# Shaping a minibinder for a CGNR zinc finger protein

The surface to be covered is a helical face of a zinc finger CGNR domain-containing protein, together with the strands and loops near its N-terminus. Nonpolar side chains lie there among acidic ones. A 93-residue helical minibinder meets this patch mainly through its second and third helices.

Target sequence: MSALPSHLELVQGVVLPKPVGADPVLDFLNTRSEWTGRGPARSEWLTSFETLVIWSGYVGLLSDAGVFRLIEQAAGRPTDAARRFEAALEFRADLYDVLTDTSATSSFDAVQRVIARAAGHRRLLPLPTLHGLAATWDLPEDLNLPLDQLALLSADLLTGPSRTHVRECPGDGCGWLFLDPRGRRRWCSMATCGNRAKVRAHAARTKADPAQ

Starting binder: DYDETLRKAYRIYRYYRRRAARSDDPEVQEAFRFLDRAYQKFDAFMRRAARSGSIDPLAFDSYVTLFRYAAFRFRDVLGPSEEILDLVLFFAQ

Computed backbone of the complex, before any changes:
Amino acid sequence: MSALPSHLELVQGVVLPKPVGADPVLDFLNTRSEWTGRGPARSEWLTSFETLVIWSGYVGLLSDAGVFRLIEQAAGRPTDAARRFEAALEFRADLYDVLTDTSATSSFDAVQRVIARAAGHRRLLPLPTLHGLAATWDLPEDLNLPLDQLALLSADLLTGPSRTHVRECPGDGCGWLFLDPRGRRRWCSMATCGNRAKVRAHAARTKADPAQ
Amino acid sequence: DYDETLRKAYRIYRYYRRRAARSDDPEVQEAFRFLDRAYQKFDAFMRRAARSGSIDPLAFDSYVTLFRYAAFRFRDVLGPSEEILDLVLFFAQ
Repeated sequence: MSALPSHLELVQGVVLPKPVGADPVLDFLNTRSEWTGRGPARSEWLTSFETLVIWSGYVGLLSDAGVFRLIEQAAGRPTDAARRFEAALEFRADLYDVLTDTSATSSFDAVQRVIARAAGHRRLLPLPTLHGLAATWDLPEDLNLPLDQLALLSADLLTGPSRTHVRECPGDGCGWLFLDPRGRRRWCSMATCGNRAKVRAHAARTKADPAQ
Repeated sequence: DYDETLRKAYRIYRYYRRRAARSDDPEVQEAFRFLDRAYQKFDAFMRRAARSGSIDPLAFDSYVTLFRYAAFRFRDVLGPSEEILDLVLFFAQ
């Protein structure tokens, strides 16, 4: 097999982009290429409910056993799984607009509705302690879970302090998002967009002074 | 081809079953339990499809993905093997 590009990894039989967003919601948005390019994405790495579930495991949102059980559920309800996957891609696009466009009020309304549904699916489960019961929030393990998790994490990102540290990669045609709380990142990755910018800067200097 | 895919899955499953049978490692045994379950479900689905005369392509894709996931996990627990070219071709997209 040929070597994969440096921004990709073979994850349990699926080629996926390495997480560079420093936040799983931003990593989710970075599952397609070229948000700011002309025309459709050059690469779409989420191709099915099953690849969304495997990706969720890859970024630590699901255990290996959870991934297995959700794919089993999808096999028994394939049309429903496909519908949940399509909804996840719609949410991805709407959330990207919310994070990048101050005029994206219709996308914000769509994002808010998905978040509200996900919040309605949560259950309190008892957590025994030495001093009675505490509780933990839980999402049922069903076909809604991959999107519900991302929706609730998106709500945390949008309402929390990290929102102000979300930055967009300035690479030509890229548009990937990442957290930069220290203000020291410029690119989604030095191995991709950073290297491309260095190559272009060198070429521009060479054209300006060919005797050099 | 659906039938060729199941035959490749069986070859991989049989090879890994022999490797699991020779290991006392609990991690290997756990990984094999997932692989065994994935194969048994895929095989059972294909037998039902043969009896009904039709295959749901979405369900087929889900069972293939389940088997592929479990097989790669098992391989990772054992370490890479250059001798399993069919595994690489089966899982490449």

Every verdict on binding comes from a predicted interface, and the structures too are computed rather than measured. Each mutant is built from, and compared with, the best design so far, called the baseline.

## 1. F34L

What happens when F34L replaces an aromatic ring in the binder's second helix with a smaller aliphatic group? The modelled interface improves. The phenylalanine lies against target A65 and F68, whereas the leucine keeps only F68. A compact nonpolar side chain may fit more comfortably beside that ring, though the contacts alone do not explain the gain. F34L enters the baseline.

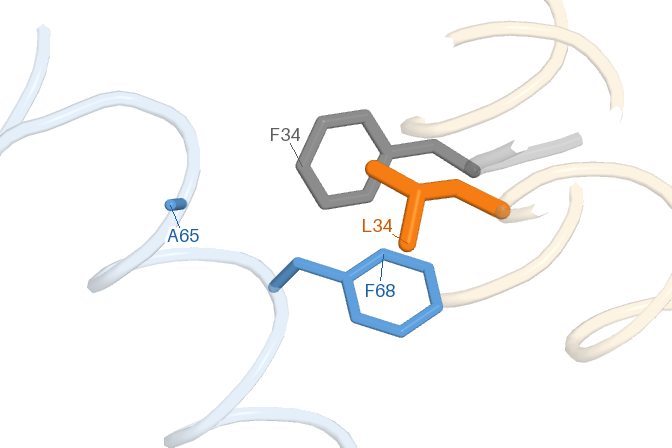
F34L beside target A65 and F68, with the old side chain gray, the new one orange and target residues blue. Throughout, dashed lines are the polar contacts of just the one model drawn; the text follows the consensus of the predictions, so the two can differ.

## 2. Q93N

Does it matter if Q93N shortens the binder's C-terminal side chain by one carbon? The prediction is essentially unchanged. Neither amide holds a steady contact with the target, so there is little to gain or lose, and the baseline stays as it is.

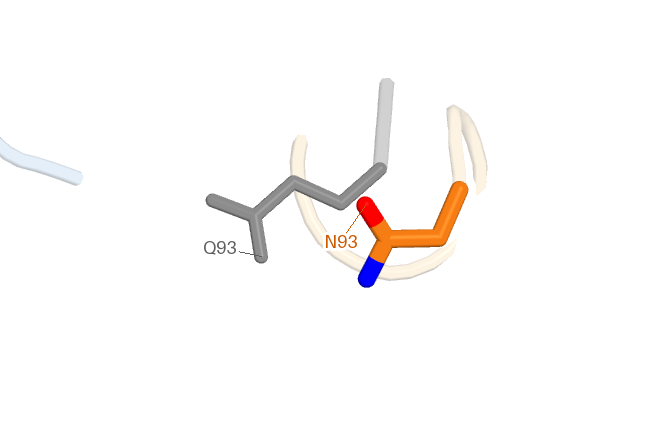
Q93N, with no target residue near enough to draw.

## 3. R37K/Y69F/V77I

How do the conservative substitutions R37K/Y69F/V77I fare together in the second and third helices? The mutant ranks about level and is not kept. Binder K37 preserves arginine's salt bridge to target E72 and its packing on target F68. Without the hydroxyl, binder F69 cannot hydrogen-bond to target D64, but it rests against that residue and still meets Q12, I54, V67 and F68. Position 77 makes no lasting contact either way.

Elsewhere, binder R73 and D76 lose hydrogen bonds to target Q12, while binder Q93 gains a backbone hydrogen bond to target G13. Gains and losses may cancel.

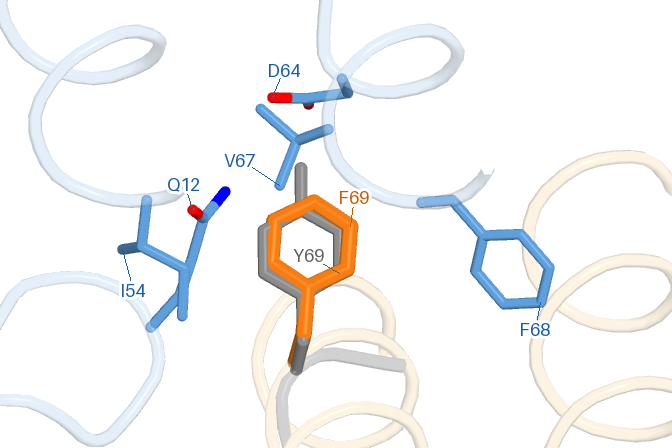
Y69F among target Q12, I54, D64, V67 and F68.

## 4. Y63R/L66V/F72R

Can the third helix take two arginines and a valine, as Y63R/L66V/F72R? It comes out far behind in the prediction, with no reliable placement on the target. In the baseline, binder Y63 covers target A75, binder L66 sits against target F68, I71 and E72, and binder F72 lies on target Q12 and G13. Charging two of these packing positions while shortening the third plausibly disrupts the helix's binding face, but the blame cannot be divided here.

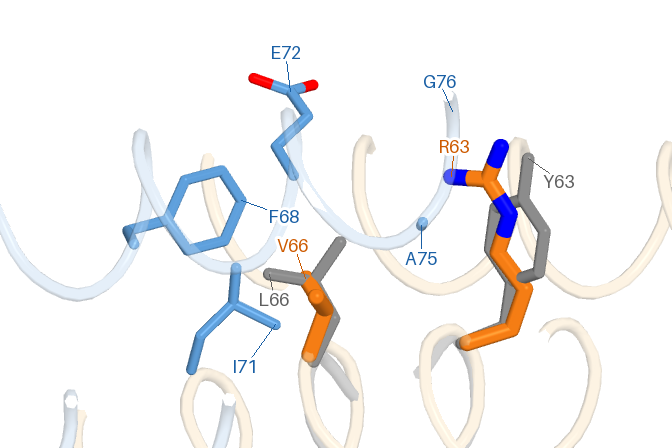
L66V and Y63R, overlaid on the baseline pose, near target F68, I71, E72 and A75.

## 5. A59N/D76E/L89V

What about A59N/D76E/L89V, spread over the third and fourth helices? The modelled interface deteriorates sharply, and no dependable pose emerges. Beforehand, binder A59 grazes target A75 and P78, binder D76 hydrogen-bonds to target Q12, and binder L89 touches target M1. A larger polar group at 59, a longer acid at 76 or a shorter side chain at 89 could each disturb the fit.

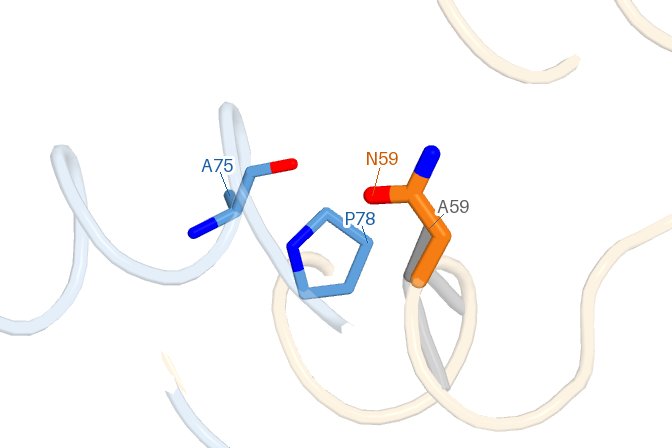
A59N beside target A75 and P78.

## 6. S62G

What follows when S62G removes a small side chain from the third helix? The mutant ranks lower. Serine hydrogen-bonds to target E50 and packs against target A75, while glycine only brushes the area. Binder Y69 and R73 also lose some contact with target D64, and new packing by binder Y69 on target I71 and binder L89 on target G13 does not compensate. The missing hydroxyl is a likely cause, perhaps along with glycine's tendency to loosen a helix.

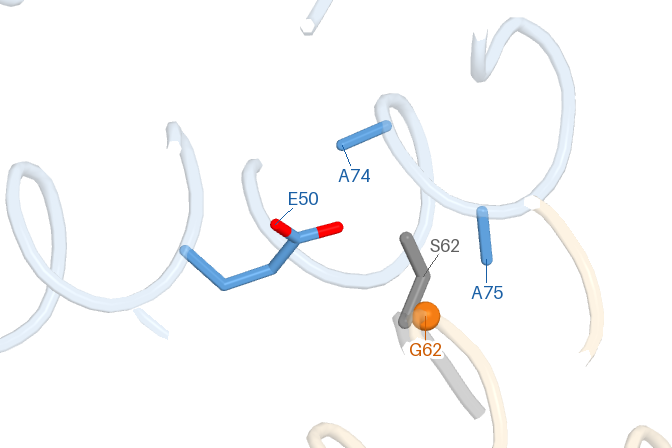
S62G near target E50, A74 and A75.

## 7. D56M

How does D56M, an acid exchanged for a nonpolar side chain in the loop before the third helix, affect the design? The prediction puts it far behind, without a trustworthy pose. The aspartate only skims target P78, so its contacts do not account for the damage. Aspartates often cap the start of a helix, and this one may help organize the binder itself.

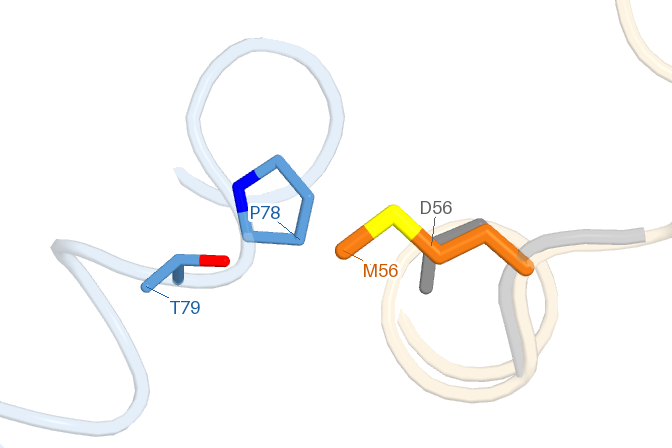
D56M, overlaid on the baseline pose, near target P78 and T79.

## 8. Y63K/L66M/F72Y

Where does Y63K/L66M/F72Y leave the third helix? This mutant ranks much lower and finds no convincing position on the target. Lysine replaces the binder ring over target A75, flexible methionine replaces the leucine against target F68, I71 and E72, and a hydroxyl joins the binder ring beside target Q12 and G13. The last two look mild, but with all three made together, none can be cleared or convicted.

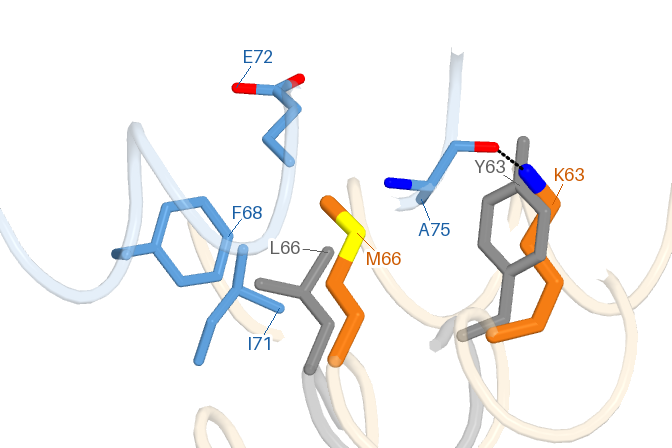
L66M and Y63K near target F68, I71, E72 and A75.

## 9. A59E

What does A59E do by placing an acid early in the third helix? It comes out behind in the prediction. Alanine only just reaches target A75 and P78, whereas glutamate presses against P78. Proline offers a carboxylate neither a positive charge nor a hydrogen-bond donor, so the closer contact may carry a desolvation cost with no return.

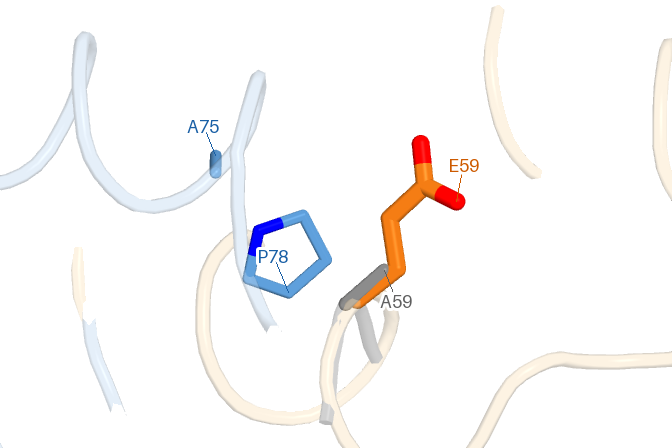
A59E beside target A75 and P78.

## 10. A31L/R37L/D76E

How does the design respond to A31L/R37L/D76E, with two new leucines in the second helix and a longer acid in the third? The modelled interface deteriorates badly. Binder position 31 has no steady contact before or after, and binder E76 retains the hydrogen bond to target Q12. Binder L37 still packs on target F68 but cannot form the salt bridge to target E72, and binder R73 trades its backbone hydrogen bond to Q12 for packing. The lost charge pair is a natural suspect, although D76E also appears in mutant 5 and neither substitution is tested alone.

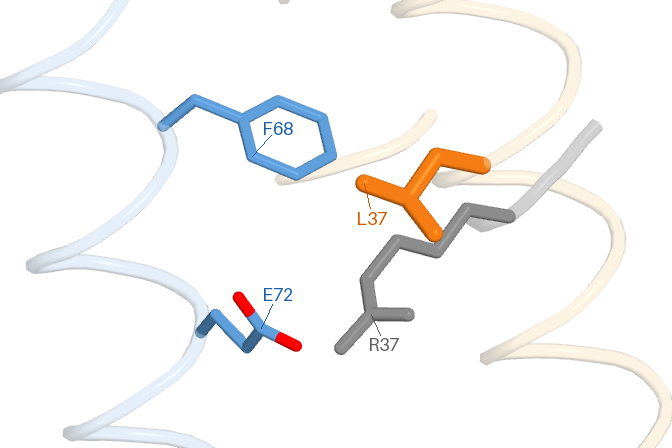
R37L beside target F68 and E72.

## 11. R37K/Y69F/Q93N

What if three previously tried substitutions are recombined as R37K/Y69F/Q93N? The mutant comes out ahead in the prediction, and all three pass into the baseline. Binder K37 keeps the salt bridge to target E72. Binder F69 again gives up hydrogen bonding to target D64 while packing on Q12, I54, D64, V67 and F68, a partly nonpolar site that seems to need the ring more than the hydroxyl. Binder N93 has no steady partner, and binder R73 and D76 again lose their hydrogen bonds to target Q12.

The contacts do not explain why this combination gains when mutants 2 and 3 hold level, so the credit belongs to the set.

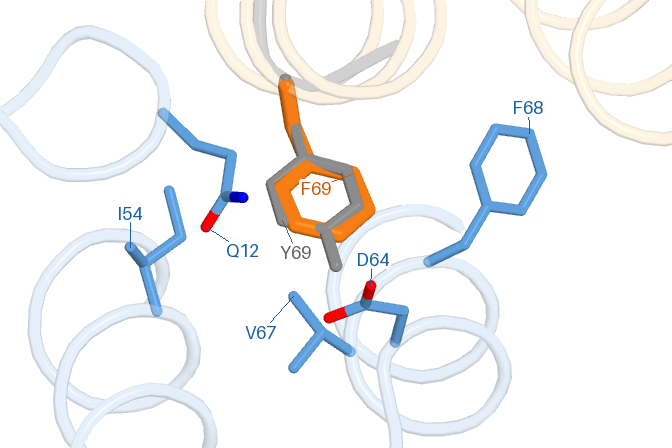
Y69F surrounded by target Q12, I54, D64, V67 and F68.

## 12. K41I/F72W/L85A

What is the net effect of K41I/F72W/L85A, one substitution in each of the second, third and fourth helices? It ranks lower than the baseline. Binder I41 still touches target E72 but loses lysine's salt bridge. The larger binder W72 adds target M1 to its contacts with L10, Q12 and G13, while binder A85 loses leucine's hold on M1. Binder R73 regains its backbone hydrogen bond to target Q12. As in mutant 10, removing a positive partner of target E72 accompanies a decline, which suggests a cause without proving one.

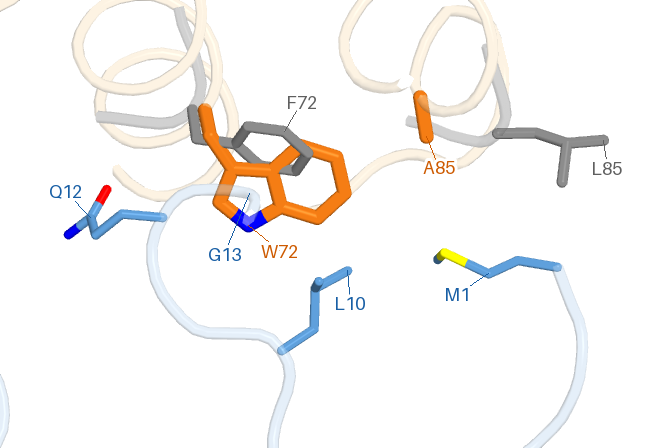
F72W and L85A near target M1, L10, Q12 and G13.

## 13. T65A/V88L/L89F

How does T65A/V88L/L89F fare, trimming a side chain in the third helix and enlarging two in the fourth? The modelled interface improves, and this becomes the baseline. Binder A65 keeps threonine's packing against target E50, and alanine generally suits a helix better. Binder L88 makes no steady contact, where valine grazed target L10.

Binder F89 now reaches target M1 and L10, which the leucine in the preceding baseline does not steadily touch. Binder F72 lets go of L10, and binder N93 gains a backbone hydrogen bond to target G13. Covering these nonpolar target residues with a ring is a plausible benefit, but no substitution is isolated.

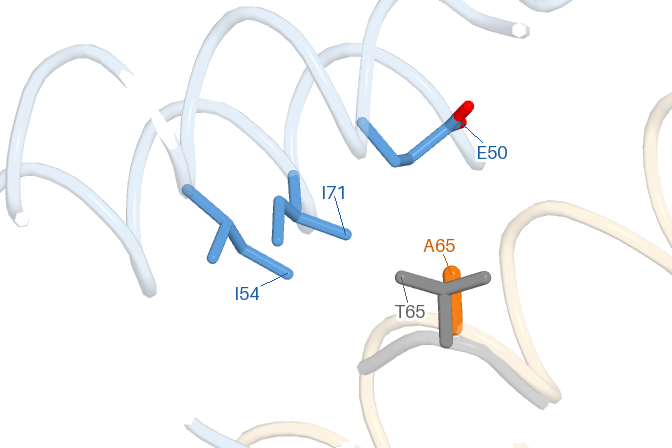
T65A near target E50, I54 and I71.

## 14. I84V

Does I84V, which removes one carbon from a binder loop residue, make a difference? The ranking hardly moves. Neither side chain has a lasting contact with the target, and both are nonpolar and beta-branched. The baseline keeps isoleucine.

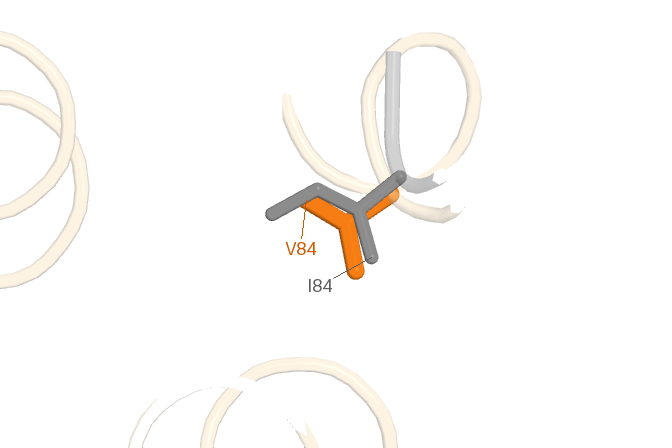
I84V, with no target residue within drawing range.

## 15. A59F/F69Y/R73N

What comes of A59F/F69Y/R73N, all along the third helix? The mutant falls far behind in the prediction and adopts a different pose. Binder F59 lies on target A134, in place of alanine's light touch on A75 and P78. Binder Y69 and N73 have no steady contacts, so both the ring's packing and the salt bridge to target D64 are gone. Tyrosine fits at 69 in earlier baselines, which points suspicion toward the bulk at 59 or the lost charge at 73.

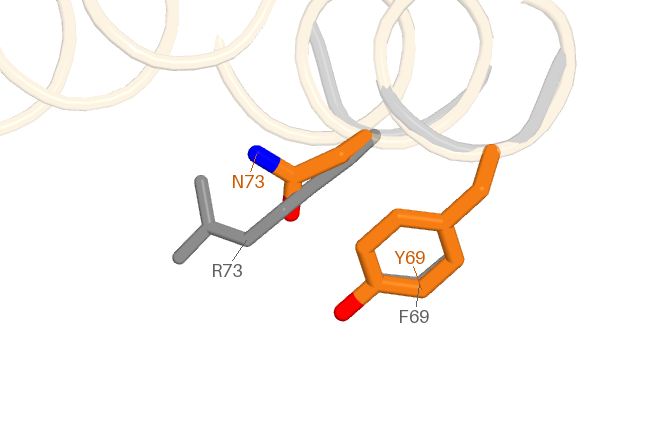
F69Y and R73N, with the earlier binder overlaid on the mutant's pose and no target residue near enough to draw.

## 16. D56A/A59I/Y63R

How does D56A/A59I/Y63R behave around the start of the third helix? It ranks far lower, and its placement is uncertain. The substitutions remove the binder aspartate near target P78, enlarge the alanine facing target A75 and P78, and put a charge in place of the ring on A75. Each position has featured in an earlier decline, so several problems may overlap.

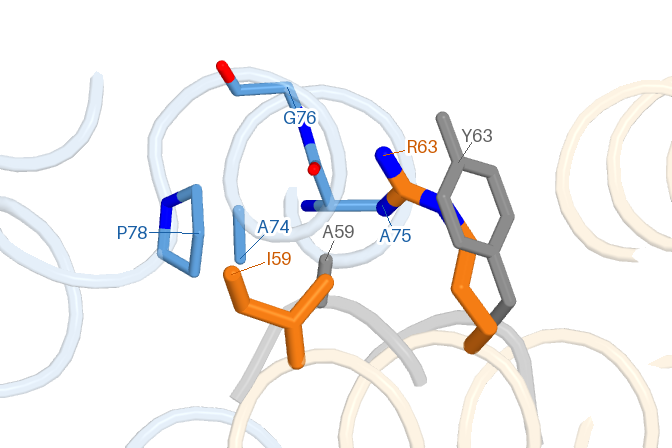
A59I and Y63R, overlaid on the baseline pose, near target A74, A75, G76 and P78.

## 17. L66V

What does L66V do on its own, in the middle of the third helix? The modelled interface deteriorates severely, leaving no reliable pose. Leucine spans target F68, I71 and E72, whereas valine is shorter and branches next to the backbone. Being nonpolar is evidently not enough, and leucine's reach and shape probably matter. This substitution could by itself explain the result for mutant 4.

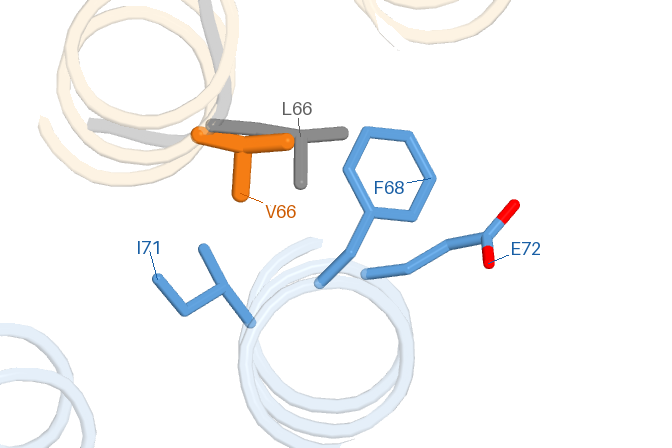
L66V, overlaid on the baseline pose, near target F68, I71 and E72.

## 18. R73I

What happens when R73I exchanges a long, charged side chain in the third helix for a branched, nonpolar one? The mutant comes out well behind in the prediction, by a large margin. Arginine packs against target D64 and forms a salt bridge with it, while isoleucine makes no steady target contact. Together with mutant 15, this suggests that the charge pair helps hold the binder in place.

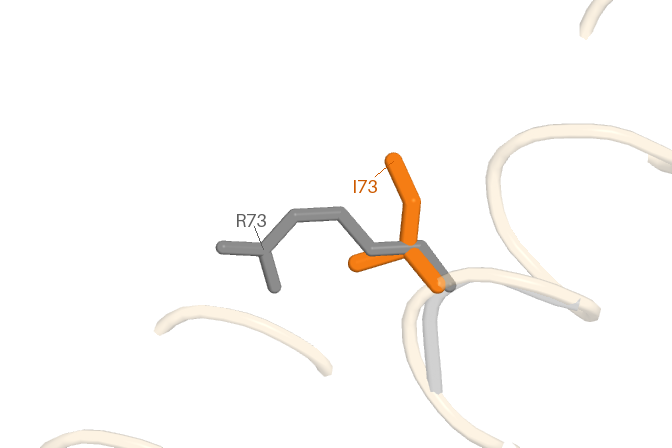
R73I, with the earlier binder overlaid on the mutant's pose and no target residue near enough to draw.

## What this target wants from a binder

The best design overall is mutant 13, which carries F34L/R37K/T65A/Y69F/V88L/L89F/Q93N. It ranks far higher than the starting binder, and its interface is predicted with confidence.

Final binder: DYDETLRKAYRIYRYYRRRAARSDDPEVQEAFRLLDKAYQKFDAFMRRAARSGSIDPLAFDSYVALFRFAAFRFRDVLGPSEEILDLLFFFAN

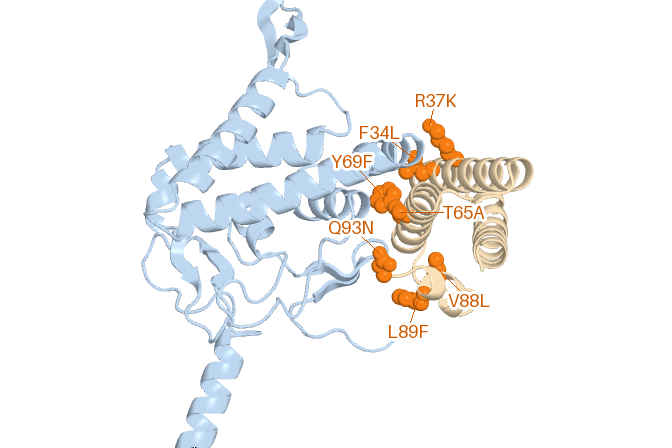
The final complex, with the target pale blue, the binder pale orange and side chains that differ from the start shown as orange spheres.

The predictions favor a well-fitted nonpolar center: leucine at binder position 66 against target F68 and I71, leucine at 34 beside F68, and a ring at 69 over target I54 and V67. Around it they favor positive side chains facing the target's acids, most clearly binder R73 at target D64, with less direct support for binder K37 and K41 at target E72. Binder S62 supplies a hydroxyl for target E50.

At the edges, the preferred design keeps binder Y63 on target A75, binder F72 on target Q12 and G13, and binder F89 on target M1 and L10, though none is tested singly. Binder N93 lies against target V14 and makes backbone hydrogen bonds to G13 and V15.

The predictions argue against shortening binder L66, removing the salt-bridging charges, putting glycine at 62 or replacing binder D56, despite its slight contact. They also favor keeping alanine at 59, where every larger side chain tried appears in a lower-ranked mutant, although only glutamate is tested alone.